Client: The target is RNA pseudouridine synthase from Treponema.

Target sequence: MPISRIEVIREASKDSPFLIIKKPRGTASAPFFEGEKNCAVTLAASLFPELQNVKGKKPCEYGLIHRLDTQASGLLLIAATDEAYAFFFEAQKKGDFIKIYRALCSDDEGNAARLGGFPKPVSVRPLKAGDEFSASSYFRAYGKGRKSVRPVTENSNEAALKKKGSALYTTHIKIAERTAEGIIAQCSIAKGFRHQVRCHLAWNGLPVVGDELYNAGFGGEALEFECVALEFTNPVTGERVRVSTDFV

Starting minibinder: DEDDEDDEGYITKAQIEELEELFKENGMKLYLDEEDVFRITEPMNFEQFYAKAKAFIKKKKAAQQ

Predicted structure:
Amino acid sequence: MPISRIEVIREASKDSPFLIIKKPRGTASAPFFEGEKNCAVTLAASLFPELQNVKGKKPCEYGLIHRLDTQASGLLLIAATDEAYAFFFEAQKKGDFIKIYRALCSDDEGNAARLGGFPKPVSVRPLKAGDEFSASSYFRAYGKGRKSVRPVTENSNEAALKKKGSALYTTHIKIAERTAEGIIAQCSIAKGFRHQVRCHLAWNGLPVVGDELYNAGFGGEALEFECVALEFTNPVTGERVRVSTDFV
Amino acid sequence: DEDDEDDEGYITKAQIEELEELFKENGMKLYLDEEDVFRITEPMNFEQFYAKAKAFIKKKKAAQQ
Repeated sequence: MPISRIEVIREASKDSPFLIIKKPRGTASAPFFEGEKNCAVTLAASLFPELQNVKGKKPCEYGLIHRLDTQASGLLLIAATDEAYAFFFEAQKKGDFIKIYRALCSDDEGNAARLGGFPKPVSVRPLKAGDEFSASSYFRAYGKGRKSVRPVTENSNEAALKKKGSALYTTHIKIAERTAEGIIAQCSIAKGFRHQVRCHLAWNGLPVVGDELYNAGFGGEALEFECVALEFTNPVTGERVRVSTDFV
Repeated sequence: DEDDEDDEGYITKAQIEELEELFKENGMKLYLDEEDVFRITEPMNFEQFYAKAKAFIKKKKAAQQ
């Protein structure tokens, strides 16, 4: 079996007390318990042992600032000091840490209806290159084994409303391009929830290609979903930083 | 609309409390956030996770001796 690998995009330094890595599909971002191997943050800590000194909110995650879904790929931000961790934690709460995703989507207006459990979509069709909209919702666990989530809005039924979480999440969606293979969407979020972007896209007839949980037309492809850019303020220099996978 | 009729594999509040008590009884703290409940059900069920937690506790205590 191939060993899980991460790619180092930017090493930490005195003036940039953070590491940026690219996580491959199939690798979990974080362990559940300290010392578990083959998660993105633990692989990073084996390359840069000093990362283990960052205590973060959860000791086993060291300085990990955010997580990606296991089958998603892309950029992760890891604080290299306790001070940087605290800064990024607050930045995330204030909406100053932005994550940008690229998804190849099916154009399937009926997707949410076939999956069930979704409120009315917010998008207006037809969708054209350059179009932008925002999807906002609470979330609830859904489906067998509660492996998926569903958006909850004020128009959801009473059962859904009783099960909603406490926070509202917003995904900004731009239709970047229509191709023969599908619609390329660029999505951005500040505060994130598990499966948020995948779910919000599926809700609006843009299920991600390769998404076993949220694409009713799933045919066994790999998930075409990547965190392609991060935007945040450097806690030492005060400069606004943007890192993108274009650079790989 | 469907409700959550089949909770097989779902981690309940009572089960989270059981895990927290297991850690507390061993002088340890369980670090699970709101999102972790969903992450657990993706790869395993509660029984499997509980066994994993016990193995971790046993390993940690052995390292202290």

Consultant: Every structure and effect discussed here comes from comparing computer predictions, not from measurement.

Client: What does changing the binder's Asp3 to Glu do?

Consultant: It is expected to make little difference, so Asp3 stays. This loop residue trades a salt bridge with the target's Lys163 for one with Arg140, apparently an even exchange.

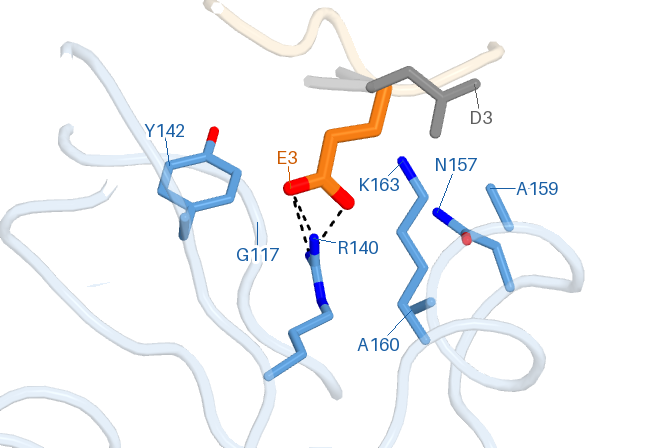
Asp3 to Glu near the target's Arg140 and Lys163, with the old side chain gray, the new one orange and target residues blue. Here and below, any dashes link polar atoms that lie close in one sampled model; the text counts only contacts that most of the models share.

Client: And Glu42 to Ile, in the binder's second helix?

Consultant: That is predicted to destabilize the complex severely. Glu42 forms a salt bridge with the target's Arg194, which a hydrocarbon side chain cannot do. The mutant has no reliable placement, so blaming the lost charge is an inference.

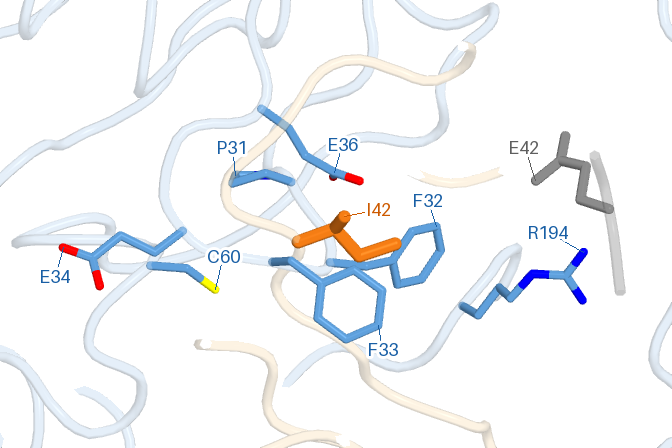
Glu42 to Ile, overlaid on the earlier pose near the target's Arg194 and Phe32.

Client: What about Tyr10 to Phe together with Glu35 to Met?

Consultant: The calculation disfavors the pair. Tyr10 rests against the target's Arg146, while Glu35 pairs with Arg67 and hydrogen-bonds to the backbone of Arg194. Met could make neither polar interaction, but the mutant's pose is uncertain and either substitution could be responsible.

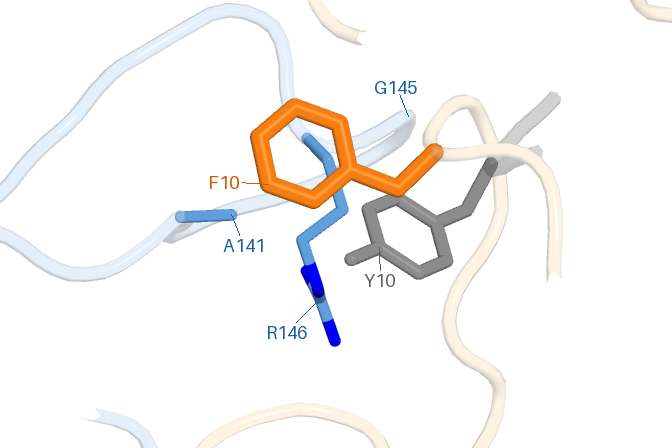
Tyr10 to Phe, overlaid on the earlier pose beside the target's Gly145 and Arg146.

Client: How does Tyr31 to Leu fare?

Consultant: It is expected to hurt. This loop tyrosine lies against the target's Pro59, and aromatic faces often pair well with proline rings. Leu may be a poorer match, though no dependable pose emerges to show it.

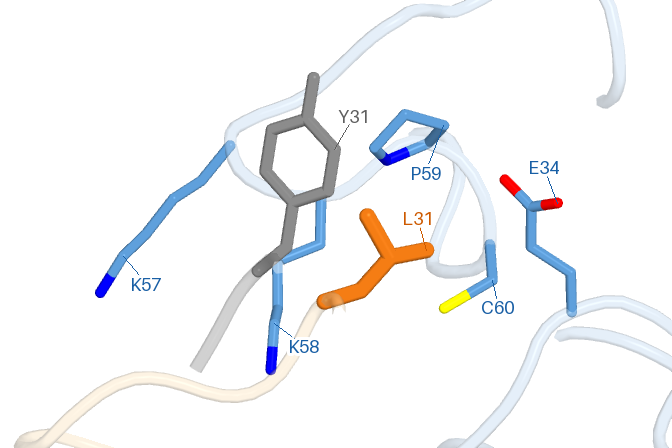
Tyr31 to Leu near the target's Lys58 and Pro59.

Client: Suppose Asp33 goes to Tyr and Arg39 to Trp.

Consultant: That mutant is expected to reduce affinity sharply, and it cannot be placed with confidence. Asp33 forms salt bridges with the target's Lys58 and Arg67. Arg39 pairs with the target's Glu61, hydrogen-bonds to the Ala30 backbone and leans on Phe32. Bulky neutral rings probably disrupt this charged network, though their effects cannot be separated.

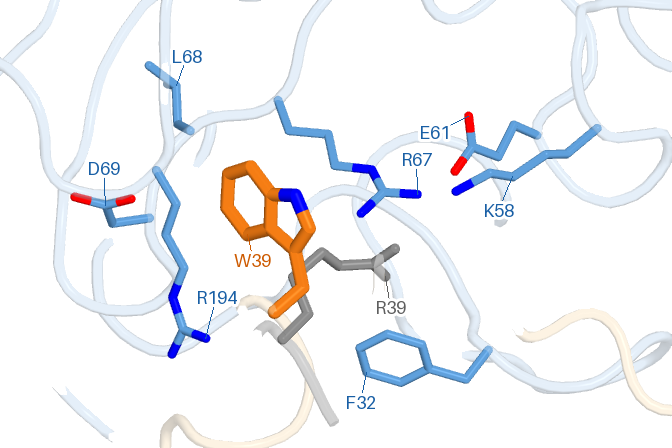
Arg39 to Trp among the target's Phe32, Lys58, Glu61 and Arg67.

Client: What happens with Ala53 to Val, in the third helix?

Consultant: It is disfavored by the calculation. Ala53 touches the target's Phe33. Val branches right beside the backbone, which suits helices poorly and may fit awkwardly against that ring, but the mutant's pose is too uncertain to tell.

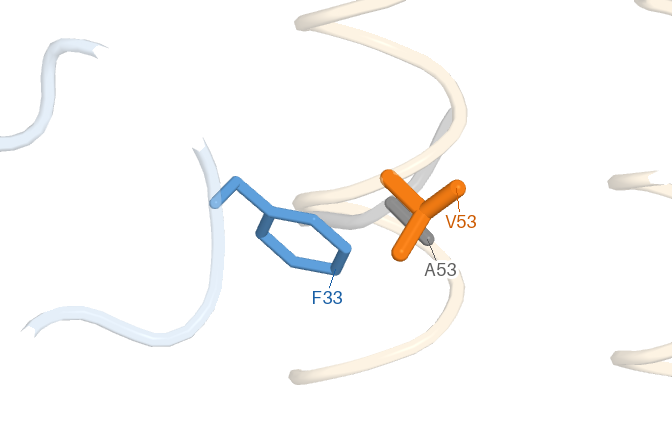
Ala53 to Val, overlaid on the earlier pose next to the target's Phe33.

Client: Does Glu5 to Gln change anything?

Consultant: It is expected neither to help nor to hurt. Glu5 has no consistent partner on the target, and Gln only grazes the target's Arg146, so little seems at stake. The starting sequence remains the best design so far.

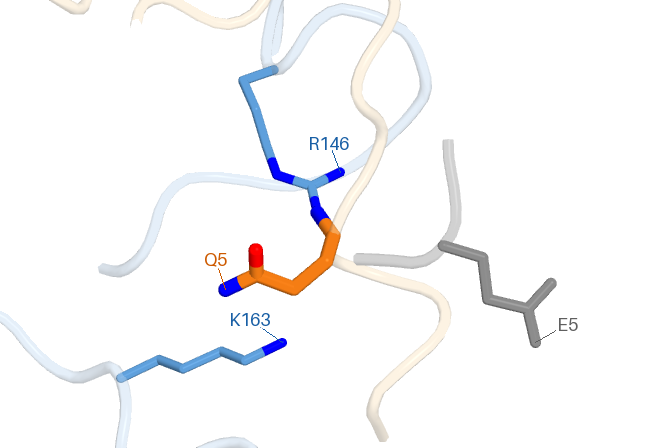
Glu5 to Gln near the target's Arg146 and Lys163, with the old binder overlaid on the new pose.

Client: How about Glu35 to Arg with Phe56 to Ile?

Consultant: The calculation strongly disfavors them and finds no convincing pose. Arg would put a positive charge beside the target's Arg67 and Arg194, where Glu35 supplies a negative one. Ile removes a ring that lies against the target's Phe33 and Glu34. Both are plausible causes.

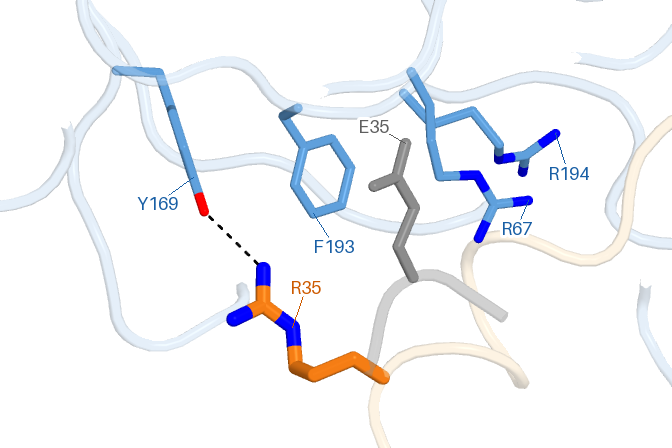
Glu35 to Arg near the target's Arg67, Phe193 and Arg194.

Client: And Ile40 to Met?

Consultant: Predicted affinity is essentially unchanged, so Ile40 is retained. Both side chains meet the target's Phe32, suggesting that either supplies enough nonpolar surface. The binder's Lys60 loses its salt bridge with the target's Glu34, at no evident cost.

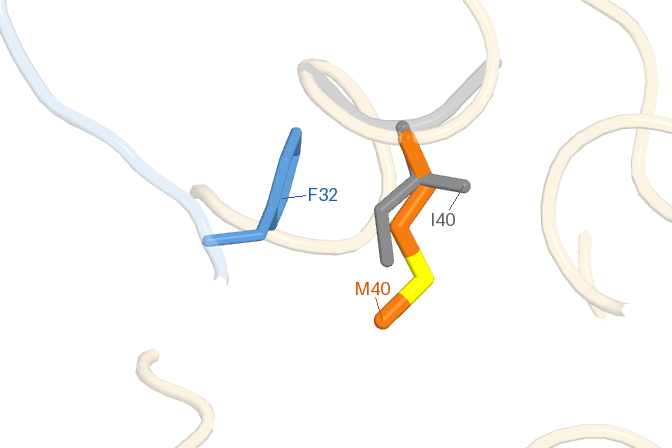
Ile40 to Met beside the target's Phe32.

Client: What about Asp1 to Gln?

Consultant: The calculation is indifferent, and Asp1 stays. It touches the target's Asn157, whereas Gln finds no lasting partner. The binder's Glu35 also loses its hydrogen bond to the target's Arg194 backbone, so neither contact appears essential.

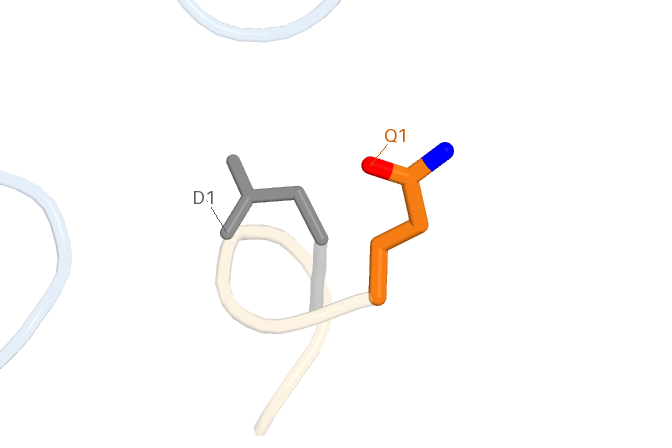
Asp1 to Gln, with the old binder overlaid on the new pose and no target residue close enough to draw.

Client: What comes of Thr41 to Val plus Phe49 to Gly?

Consultant: They are expected to hurt badly, leaving no trustworthy pose. Thr41 hydrogen-bonds to the target's backbone at Gly145 and Arg146, and Val lacks the hydroxyl to do so. Phe49 covers the target's Phe32 and Phe33, and Gly would remove that cover and might loosen the third helix. The blame cannot be divided.

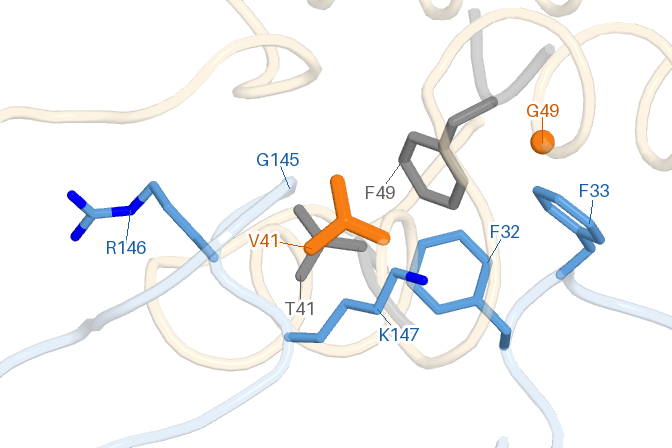
Thr41 to Val and Phe49 to Gly, with the target's Phe32, Phe33, Gly145 and Arg146.

Client: And Tyr10 to Val on its own?

Consultant: This is predicted to stabilize the complex, and the mutant becomes the best design so far. Where Tyr meets only the target's Arg146, Val sits against Gly145 as well. The binder's Glu5 gains salt bridges with the target's Arg146 and Lys163, and Asp6 reaches the target's Lys144, although Glu35 no longer leans on Arg194. The smaller side chain may let the acidic tail settle against this basic patch.

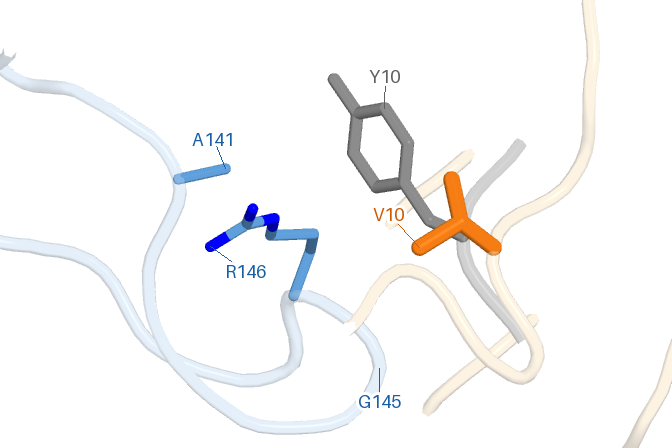
Tyr10 to Val beside the target's Ala141, Gly145 and Arg146.

Client: With Val10 in place, what do Glu5 to Ser and Arg39 to Leu do?

Consultant: A large drop in affinity is expected, and the placement becomes unreliable. Ser cannot keep the salt bridges that Glu5 now makes with the target's Arg146 and Lys163. Leu might still touch the target's Phe32, but could not replace Arg39's hydrogen bond to the Ala30 backbone. Either loss could matter.

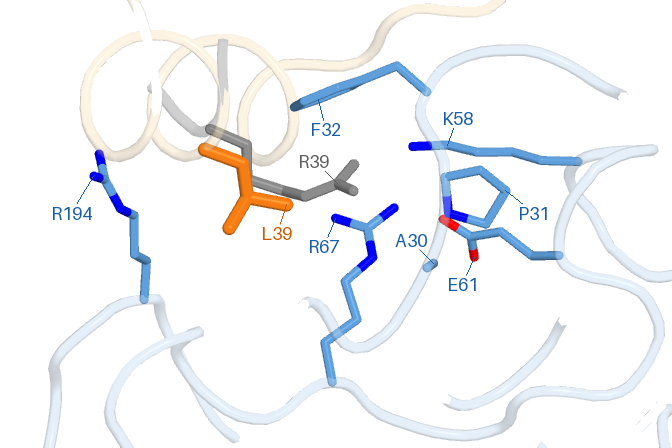
Arg39 to Leu near the target's Ala30, Phe32 and Arg67.

Client: Next, Ile40 to Leu with Glu42 to Asp?

Consultant: Together they are predicted to destabilize the complex greatly. Ile40 contacts the target's Phe32, while Glu42 now only brushes Lys147, Arg194 and His195. Both substitutions are conservative, and with no credible pose for the mutant, the contacts do not explain so large an effect. Shape or reach may matter here.

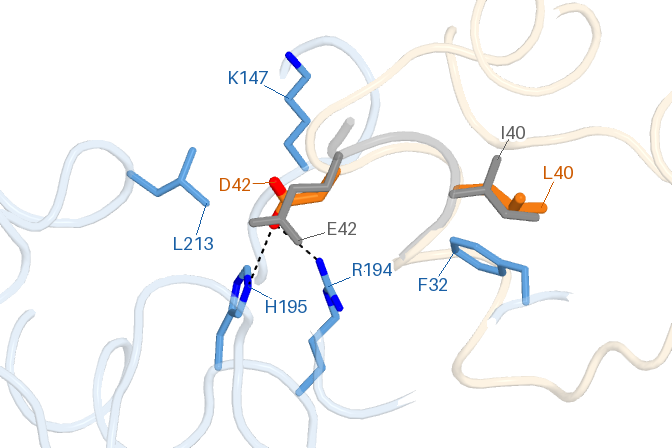
Ile40 to Leu and Glu42 to Asp, with the target's Phe32, Lys147, Arg194 and His195.

Client: What of Glu5 to Tyr and Tyr31 to Glu?

Consultant: This mutant is heavily disfavored by the calculation, with no settled pose. It removes the charge that pairs with the target's Arg146 and Lys163, and the ring that rests on Pro59. The earlier Leu result suggests that the ring matters, but this pair isolates neither substitution.

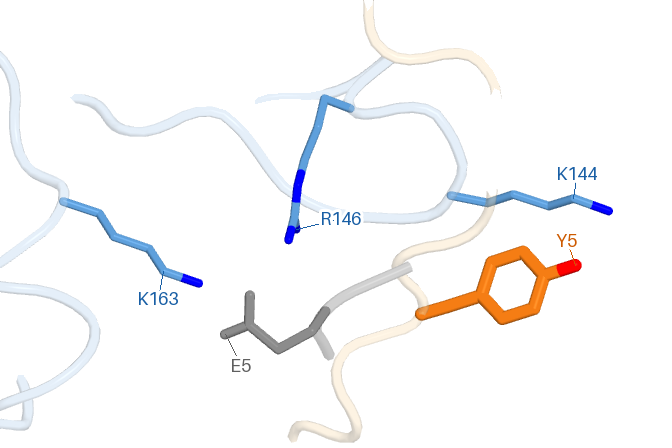
Glu5 to Tyr, overlaid on the earlier pose near the target's Lys144, Arg146 and Lys163.

Client: How does Met28 to Tyr turn out?

Consultant: It is expected to reduce affinity. Neither side chain makes steady contact with the target from this loop. The binder's Asp33 does lose its salt bridge with the target's Arg67, while also moving away from the like-charged Glu61, so an indirect shift of the loop may be the cause.

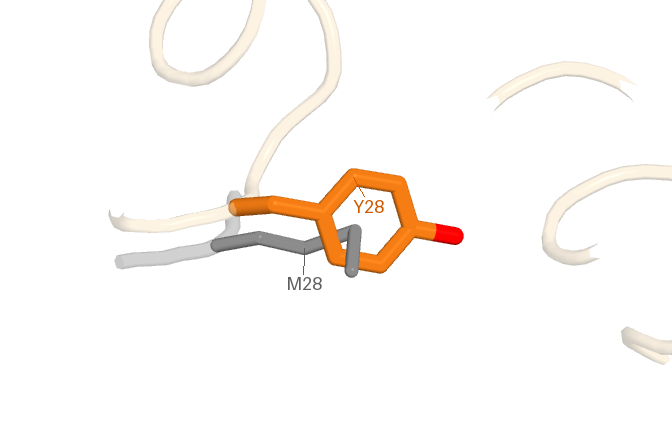
Met28 to Tyr, with no target residue close enough to draw.

Client: And Pro43 to Glu, in the second helix?

Consultant: That is expected to enhance affinity greatly, and it joins Val10 in the best design so far. Pro has no regular partner, whereas Glu hydrogen-bonds to the target's Thr70. The binder's Asp36 now reaches the target's Phe32, and Phe38 shifts from the target's Ala141 toward Lys147 and His195. Arg39 also draws away from the target's like-charged Lys58. The new bond probably contributes, and removing proline may let the helix seat better.

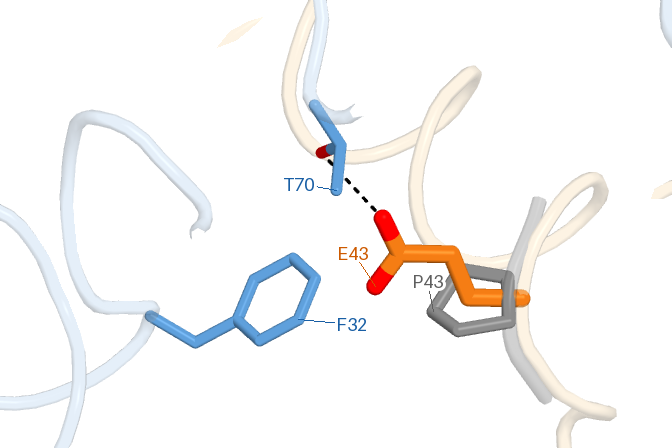
Pro43 to Glu near the target's Phe32 and Thr70.

Client: What about Asp3 to Glu combined with Ala53 to Leu?

Consultant: The pair is expected to help, and both are carried forward. Glu3 keeps contact with the target's Tyr142 but gives up Asp3's salt bridge with Arg140. Leu53 meets the target's Phe33, which the binder's Phe49 no longer touches. Tyr31 gains a backbone hydrogen bond with the target's Lys58, and Phe56 reaches Gly35, while Phe38 leaves Lys147 and His195.

Leu suits a helix better than Val and reaches farther, which could explain their different outcomes. Still, Glu3 was neutral only in an earlier background, so Leu53 cannot take sole credit.

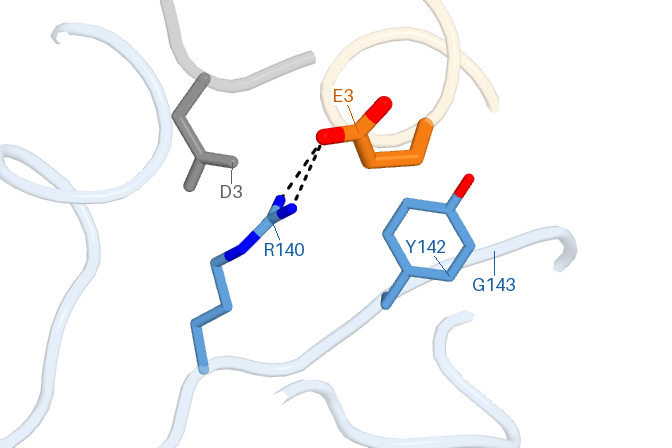
Asp3 to Glu near the target's Arg140 and Tyr142, with the old binder overlaid on the new pose.

Client: Which design is best overall?

Consultant: That last mutant, carrying Asp3 to Glu, Tyr10 to Val, Pro43 to Glu and Ala53 to Leu. The calculation strongly favors it over the start and models its interface with confidence.

Final sequence: DEEDEDDEGVITKAQIEELEELFKENGMKLYLDEEDVFRITEEMNFEQFYAKLKAFIKKKKAAQQ

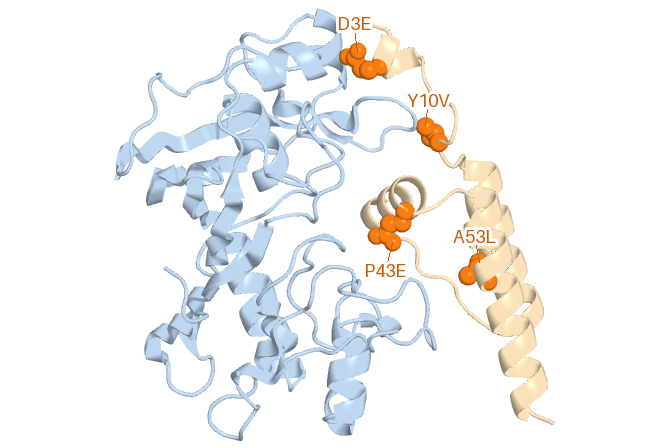
The final complex, with the target pale blue, the binder pale orange and side chains that differ from the start as orange spheres.

Client: So what does this target want from a binder?

Consultant: The predictions favor nonpolar cover for its exposed Phe32 and Phe33, supplied by the binder's Phe23, Ile40, Phe49, Leu53 and Phe56. Met is tolerated at position 40. They also favor an aromatic ring at position 31, against the target's Pro59.

The target's basic surface suits acidic side chains. The binder's Asp33, Glu35 and Asp36 face the target's Lys58 and Arg67, and the acidic tail lies along Arg140, Lys144 and Arg146, with compact Val preferred to Tyr at position 10. The binder's Glu42 and Glu43 hydrogen-bond to the target's His195 and Thr70 respectively, while Arg39 bonds to the target's Ala30 backbone and Phe38 rests against Ala141 and Arg194.

The calculation argues against Ile at position 42, Pro at 43, Val at 53, Leu at 31 and Tyr at 28. Removing the charges at 33, 35 or 39, the hydroxyl at 41 or the rings at 49 or 56 also looks risky, although that evidence comes only from paired substitutions.